# Changing a minibinder for a YcgL domain protein

The target is the YcgL domain-containing protein NCTC12872_00483, from Gammaproteobacteria.

Target sequence: MICAIYRSSKKEGMYLYIEKKEDFSSLPEELLNSFGKPQFAMLFNLKGEKQLRIASNDEVLNTIKQQGFYLQVPPLPENLLNSLK

Starting minibinder: SMRKLDELVETVKRVERLVEEDTPAARREARVLIARALSLIEQLQGLPPAEPVAAYIREPGASLADAIEQTRNMFDFLADTKRYLQKLAAAN

Here is the predicted structure of the unmutated complex.
């Protein structure tokens, strides 16, 4: 599966993965509103040799098949973790 | 251009469906489409880098740095998909 990856205009570090470029019909309205205007970043071949850093290619592929999209959330900020020390 | 890239993506999707079907007729069609997809990749790889940048000039607010990064991402995608298709051709 080739997917299209979009960057969030509202939430830094948040990315959206969909199968068909410019087809956001699978997204809940509330999710798309919070994501903002999607900014195209790249095409990616989930069956290629190149691996995503954030999750396995198979995890992303299976999630897109199951629900129509994959949402990458940014990691917990290091500053919040350090505040517990 | 974007039309060739869209054609490539749709061609690869069709190849994947034919490989899953796995009948003798489906395998023959898949080989033809793999050859077409590889030809499209080579045509896209032969384009000057300015074509992807020119596509980004049409978007309001797009930066030159973003256009350069997306050009690199495009060529990385093409190279990775070429290797993928070559492996599919060898297996079929």
């Amino acid at each position: 599966m080739i997917c299209a990856i979009y960057r969030s205009s509202k939430k830094e570090g948040m990315y959206l993965y969909i199968e068909k470029k410019e087809d956001f019909s699978s997204l809940p309205e509330e999710l798309l509103n919070s994501f903002g205007k999607p900014q195209f970043a790249m095409l990616f071949n989930l069956k290629g040799e190149k691996q995503l850093r954030i999750a396995s290619n198979d995890e992303v592929l299976n999630t897109i098949k199951q629900q129509g999209f994959y949402l990458q959330v940014p990691p917990l900020p290091e500053n919040l973790l350090n505040s517990l020390k | 251009s974007m039309r060739k890239l869209d054609e490539l993506v749709e061609t690869v999707k069709r190849v994947e469906r034919l490989v899953e079907e796995d009948t003798p007729a489906a395998r023959r069609e898949a080989r033809v489409l793999i050859a077409r997809a590889l030809s499209l990749i080579e045509q896209l790889q032969g384009l000057p880098p300015a074509e992807p940048v020119a596509a980004y000039i049409r978007e309001p607010g797009a930066s030159l740095a973003d256009a350069i990064e997306q050009t690199r991402n495009m060529f990385d995608f093409l190279a990775d998909t070429k290797r993928y298709l070559q492996k599919l051709a060898a297996a079929n």

Every structure and binding outcome described here is a computational prediction, not a measurement.

1. The first variant makes P52->V in the binder's third helix, where the proline has no lasting contact with the target. Computed binding goes up, and this becomes the current lead. Valine has no lasting contact either, so the interface offers no explanation, though removing a proline may help the helix form.

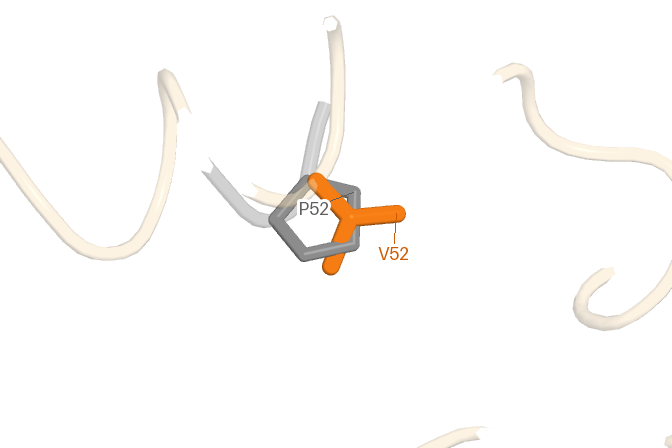
P52->V, with the old side chain gray and the new one orange; target residues, blue in these close-ups, are too distant to appear. In every panel, a dashed line is a polar contact in that particular model; the text follows the consensus of the predictions, so the two can differ.

2. Next comes E16->H in the first helix, where the glutamate hydrogen-bonds to the backbone of target M1. Computed binding drops sharply. Histidine keeps that bond and leans against target M1 and K47, but the binder shifts position. An acid may better suit this spot, near a lysine and the target chain's amino terminus.

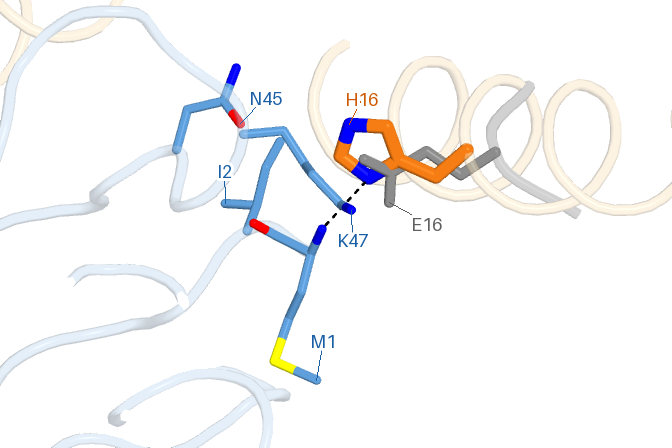
E16->H beside target M1, I2, N45 and K47.

3. This variant combines A54->E, Q70->R and R83->K. A54 makes no regular target contact. In the fourth helix, Q70 rests against target F40 and hydrogen-bonds to its backbone, while R83 forms a salt bridge with target E49. Computed binding holds about level, so the current lead stays. R70 does what glutamine did, E54 remains uninvolved, K83 only grazes E49, and binder Y56 loses touch with F40. That particular salt bridge may be dispensable.

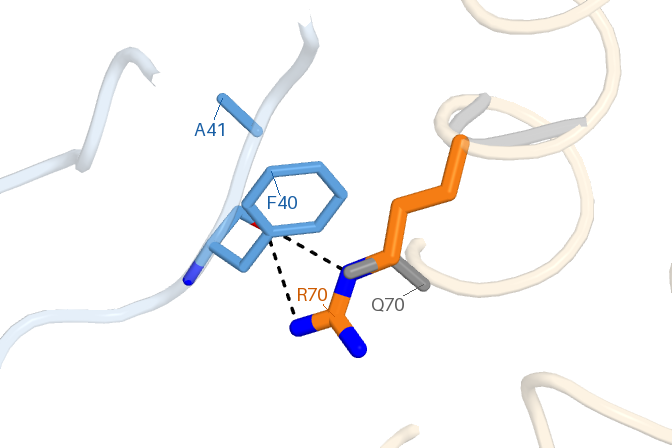
Q70->R with target F40 and A41.

4. Now E16->D joins P60->D and I68->R. E16 bonds to the target's M1 backbone, P60 brushes target K37, and I68 has no consistent target partner. Up goes computed binding, and all three changes enter the current lead. D16 keeps the bond with a shorter acid, D60 skims target F40, and R68 still lacks a partner. Elsewhere, binder K13 gains a hydrogen bond to the backbone of target E19, and binder Y84 meets target G48. The shorter acid may seat the first helix better, but no single change can take the credit.

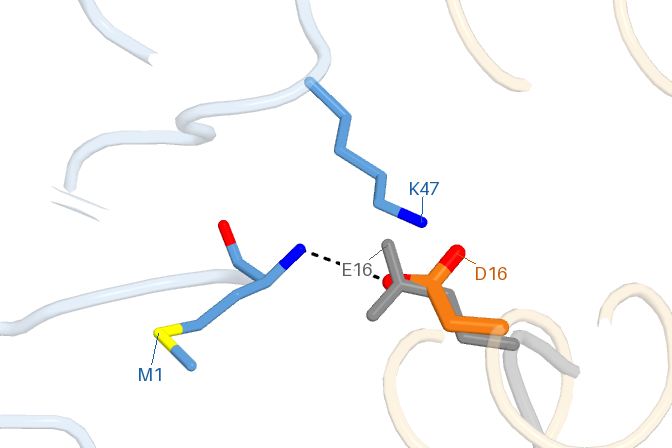
E16->D near target M1 and K47.

5. D80->Y, R83->Y and K87->H all sit in the fourth helix. D80 lies against target G48 and K50 and hydrogen-bonds to the backbone of E49 and K50, while R83 and K87 form salt bridges with E49. Computed binding falls steeply, and the binder can no longer be placed reliably. Aromatic rings probably cannot replace the compact acid and flexible positive side chains that hold this target loop.

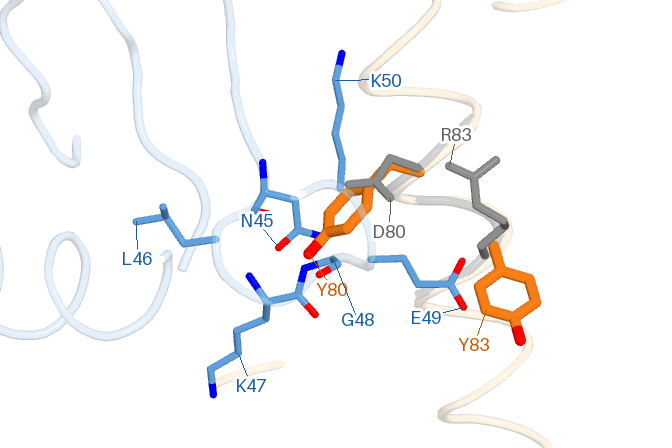
D80->Y and R83->Y, laid onto the earlier pose beside target N45 through K50.

6. The changes here are K13->R, D16->N and T81->Y. K13 and D16 bond to the target backbone at E19 and M1 respectively, and T81 lightly touches target N45. The result is a large fall in computed binding, with no trustworthy arrangement of the complex. Losing the charge at 16 or crowding N45 with a tyrosine could be responsible, and the arginine cannot be ruled out.

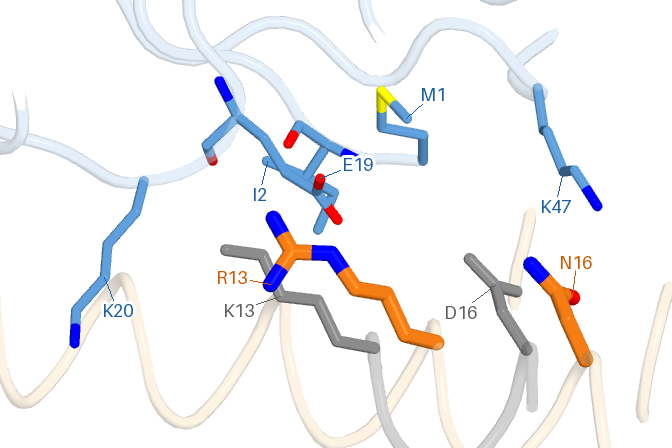
K13->R and D16->N, laid onto the earlier pose near target M1, I2, E19, K20 and K47.

7. This variant carries Y56->R, D60->E and E69->R. Y56 lies against target F40, D60 skims the same residue, and E69 grazes target R7. Computed binding hardly moves, and the changes are not kept. E60 brushes target K21, while R56 and R69 bring positive charges near target K21 and R7 respectively. These positions may be exposed enough for water to soften the repulsion.

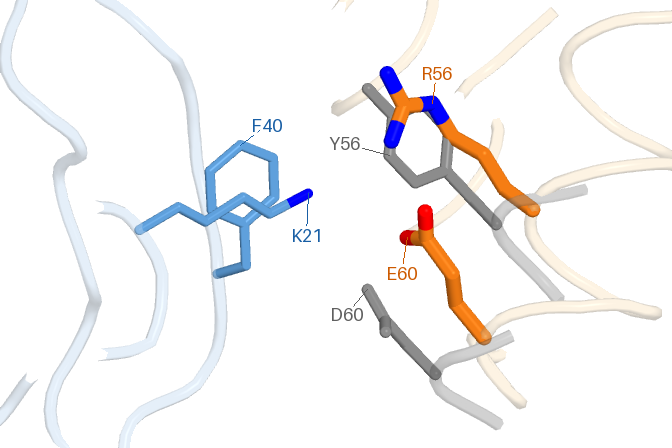
Y56->R and D60->E with target K21 and F40.

8. D60->V comes with F77->Y and R83->N. D60 is just within reach of target F40, F77 nestles against target I2, L43 and F44, and R83 pairs with target E49. Computed binding goes far down. V60 has no lasting contact, Y77 loses F44, and N83 offers E49 a hydrogen bond instead of a salt bridge. Binder D80 also loses much of its hold on the target loop. Since other variants tolerate changes at 60 and 83, suspicion falls on the tyrosine's hydroxyl in a hydrophobic patch, though it is not tested alone.

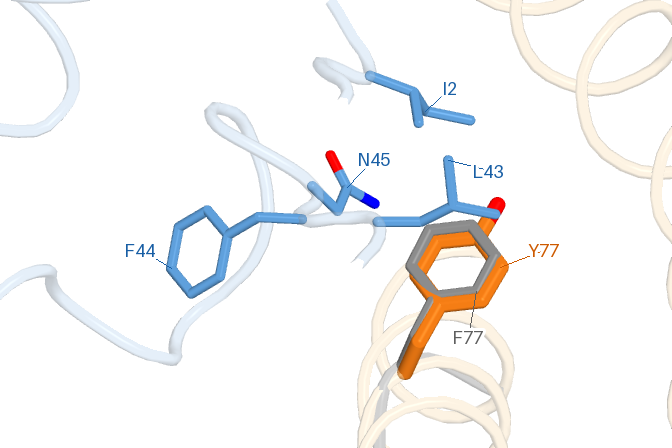
F77->Y among target I2, L43, F44 and N45.

9. Next are V9->Y, D80->T and Y84->H. V9 sits against target I2, D80 bonds to the backbone of target E49 and K50, and Y84 covers target K47 and G48. A steep decline in computed binding follows, leaving the binder's placement uncertain. Threonine lacks aspartate's charged group for accepting backbone hydrogen bonds, and tyrosine may be too bulky at 9.

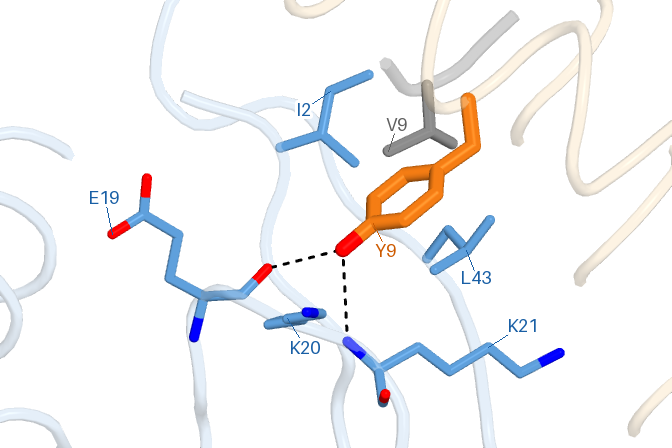
V9->Y near target I2, E19, K20, K21 and L43.

10. This variant makes V9->I, K13->R and Y84->K. The old residues meet target I2, the E19 backbone, and K47 and G48, in that order. Computed binding is much lower, and no dependable pose emerges. Trading an aromatic ring for a positive charge beside target K47 is a plausible cause. However, K13->R has now appeared in two large drops and may contribute.

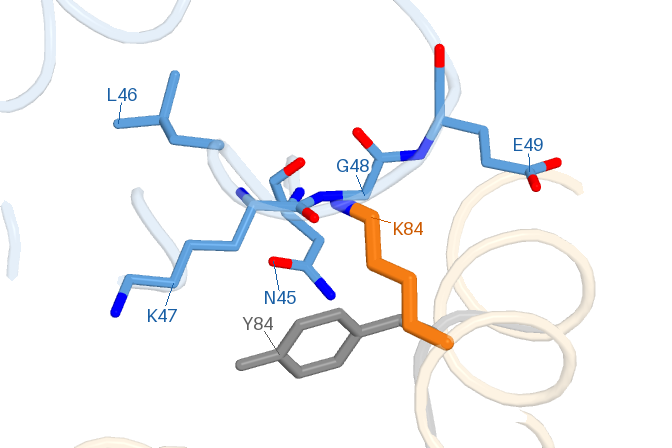
Y84->K, laid onto the earlier pose beside target N45 through E49.

11. V9->L alone enlarges a first-helix side chain that touches target I2. Computed binding is essentially unchanged, so valine stays. Leucine reaches target L43 as well as I2. Binder K13 swaps its backbone bond for a salt bridge with target E19, and binder T81 hydrogen-bonds to target N45. There seems to be room for a slightly larger aliphatic residue, but no reward.

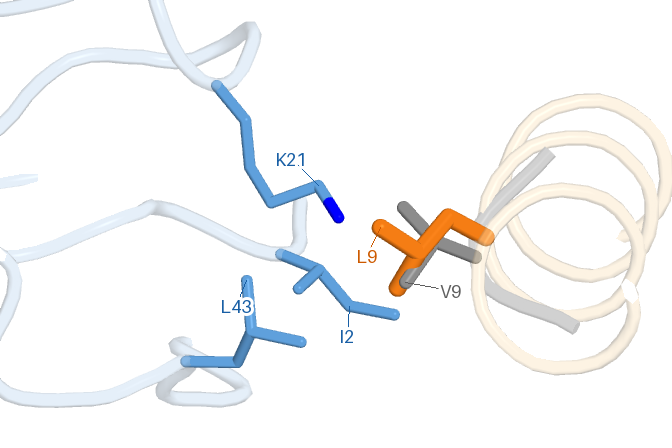
V9->L with target I2, K21 and L43.

12. Q70->R returns on its own, replacing the glutamine that contacts target F40 and its backbone. Again computed binding stays about where it was, and the current lead stands. Arginine preserves both interactions, although binder Y56 loses contact with F40. A long side chain that can donate a hydrogen bond appears sufficient here, charged or not.

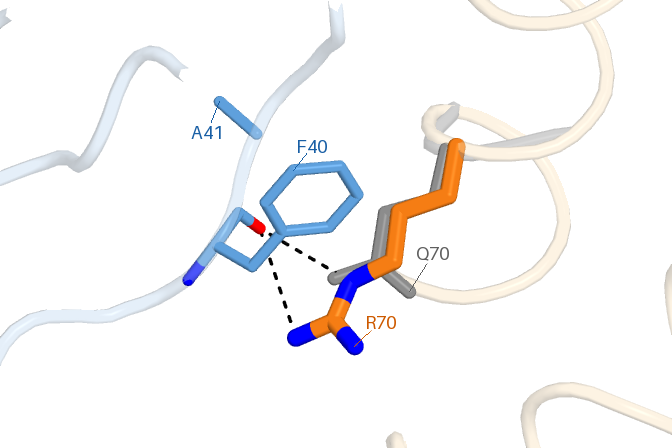
Q70->R as a single change beside target F40 and A41.

13. D16->N is now combined with D60->A and T81->V. D16 bonds to the target's M1 backbone, while D60 and T81 make glancing contact with target F40 and N45. Computed binding plunges, and the model cannot settle on a placement. Every replacement that removes the acid at 16 has accompanied a large drop, which suggests the charge matters. Here, though, losing T81's hydroxyl could also be costly.

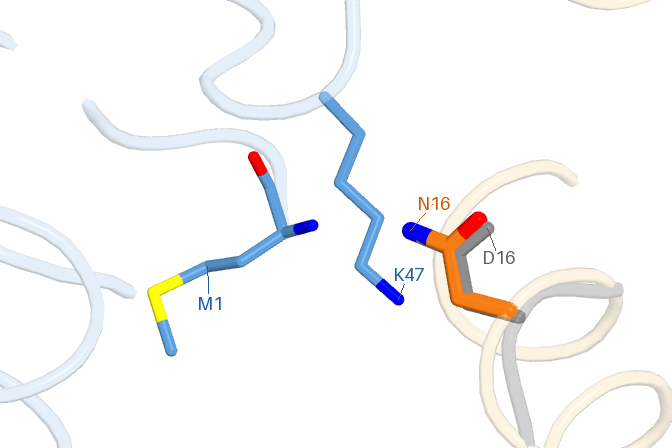
D16->N, laid onto the earlier pose near target M1 and K47.

14. D76->A removes a fourth-helix aspartate that forms a salt bridge with target K50. There is little difference in computed binding, and the change is left behind. Alanine only grazes K50. The bridge probably adds little, as is common for charge pairs exposed to water.

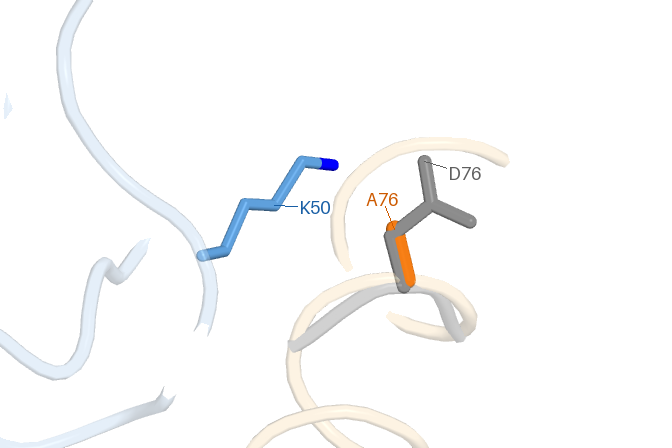
D76->A beside target K50.

15. This variant brings together V9->Y, Q70->M and N73->L. V9 touches target I2. Q70 and N73 hydrogen-bonds to the target backbone at F40 and A41 respectively, and lie against F40 and M42. Computed binding goes down by a wide margin. The binder moves, with Y9 meeting target I2, K21 and L43, M70 meeting Y15 and A41, and L73 meeting M42 and F44. Both backbone bonds vanish, and binder V12, K13 and Y56 lose their contacts, although binder M2, L5 and D6 find new ones. Hydrophobic contact seems a poor substitute for hydrogen bonds along this strand, and Y9 may also push the binder aside.

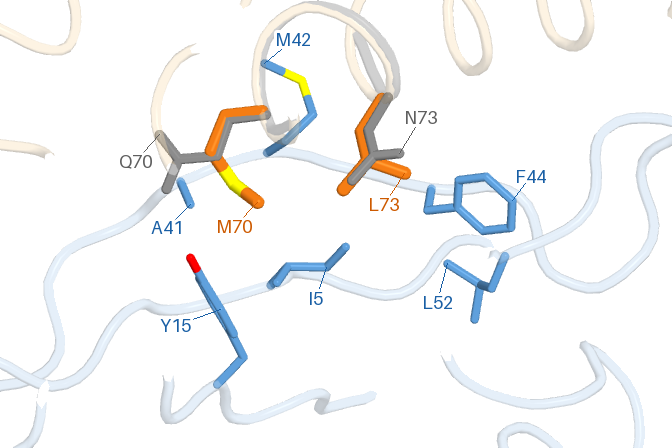
N73->L and Q70->M, with the old binder laid onto the new pose, near target Y15, A41, M42 and F44.

16. L5->I accompanies F77->V and D80->V. L5 rests on target L43, F77 contacts target I2, L43 and F44, and D80 holds the target's G48 to K50 loop. Computed binding sinks a long way, with no credible pose. Valine likely leaves a gap at 77, and its side chain cannot hydrogen-bond at 80. All three replacements also branch near the backbone, which tends to disfavor helices.

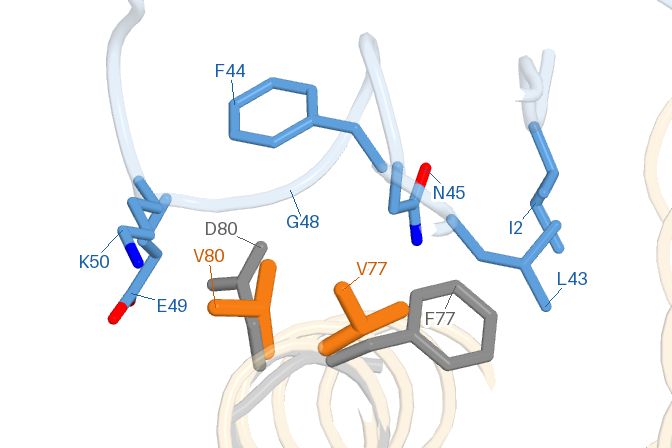
F77->V and D80->V, laid onto the earlier pose near target I2, L43, F44 and G48 through K50.

The best design overall is variant 4, which carries P52->V, E16->D, P60->D and I68->R. Its computed binding is far above that of the starting design, and its interface is predicted with confidence.

Final sequence: SMRKLDELVETVKRVDRLVEEDTPAARREARVLIARALSLIEQLQGLPPAEVVAAYIREDGASLADAREQTRNMFDFLADTKRYLQKLAAAN

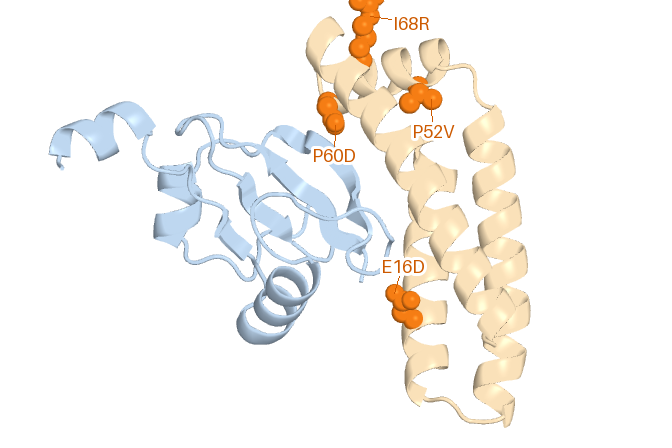
The final complex, with the target pale blue, the binder pale orange and the changed side chains as orange spheres.

The predictions favor a binder that covers the target's I2, L43 and F44 patch with phenylalanine at 77 and modest aliphatic residues at 5, 9 and 12. Around that patch, they favor side chains that bond to the target's backbone: an acid at 16 for M1, lysine at 13 for E19, glutamine or arginine at 70 for F40, asparagine at 73 for A41, and aspartate at 80 for E49 and K50. Tyrosine at 84 covers target K47 and G48, with positive residues at 83 and 87 facing E49. Binder positions 56, 60, 69 and 76 look more forgiving, and the prolines at 52 and 60 appear unnecessary.

The predictions argue against removing the acid at 16 or 80, altering F77, putting tyrosine at 9 or lysine at 84, and replacing the backbone-bonding residues with hydrophobic ones. Apart from E16->H, these warnings come from combined changes, so the blame attached to any one position remains an inference.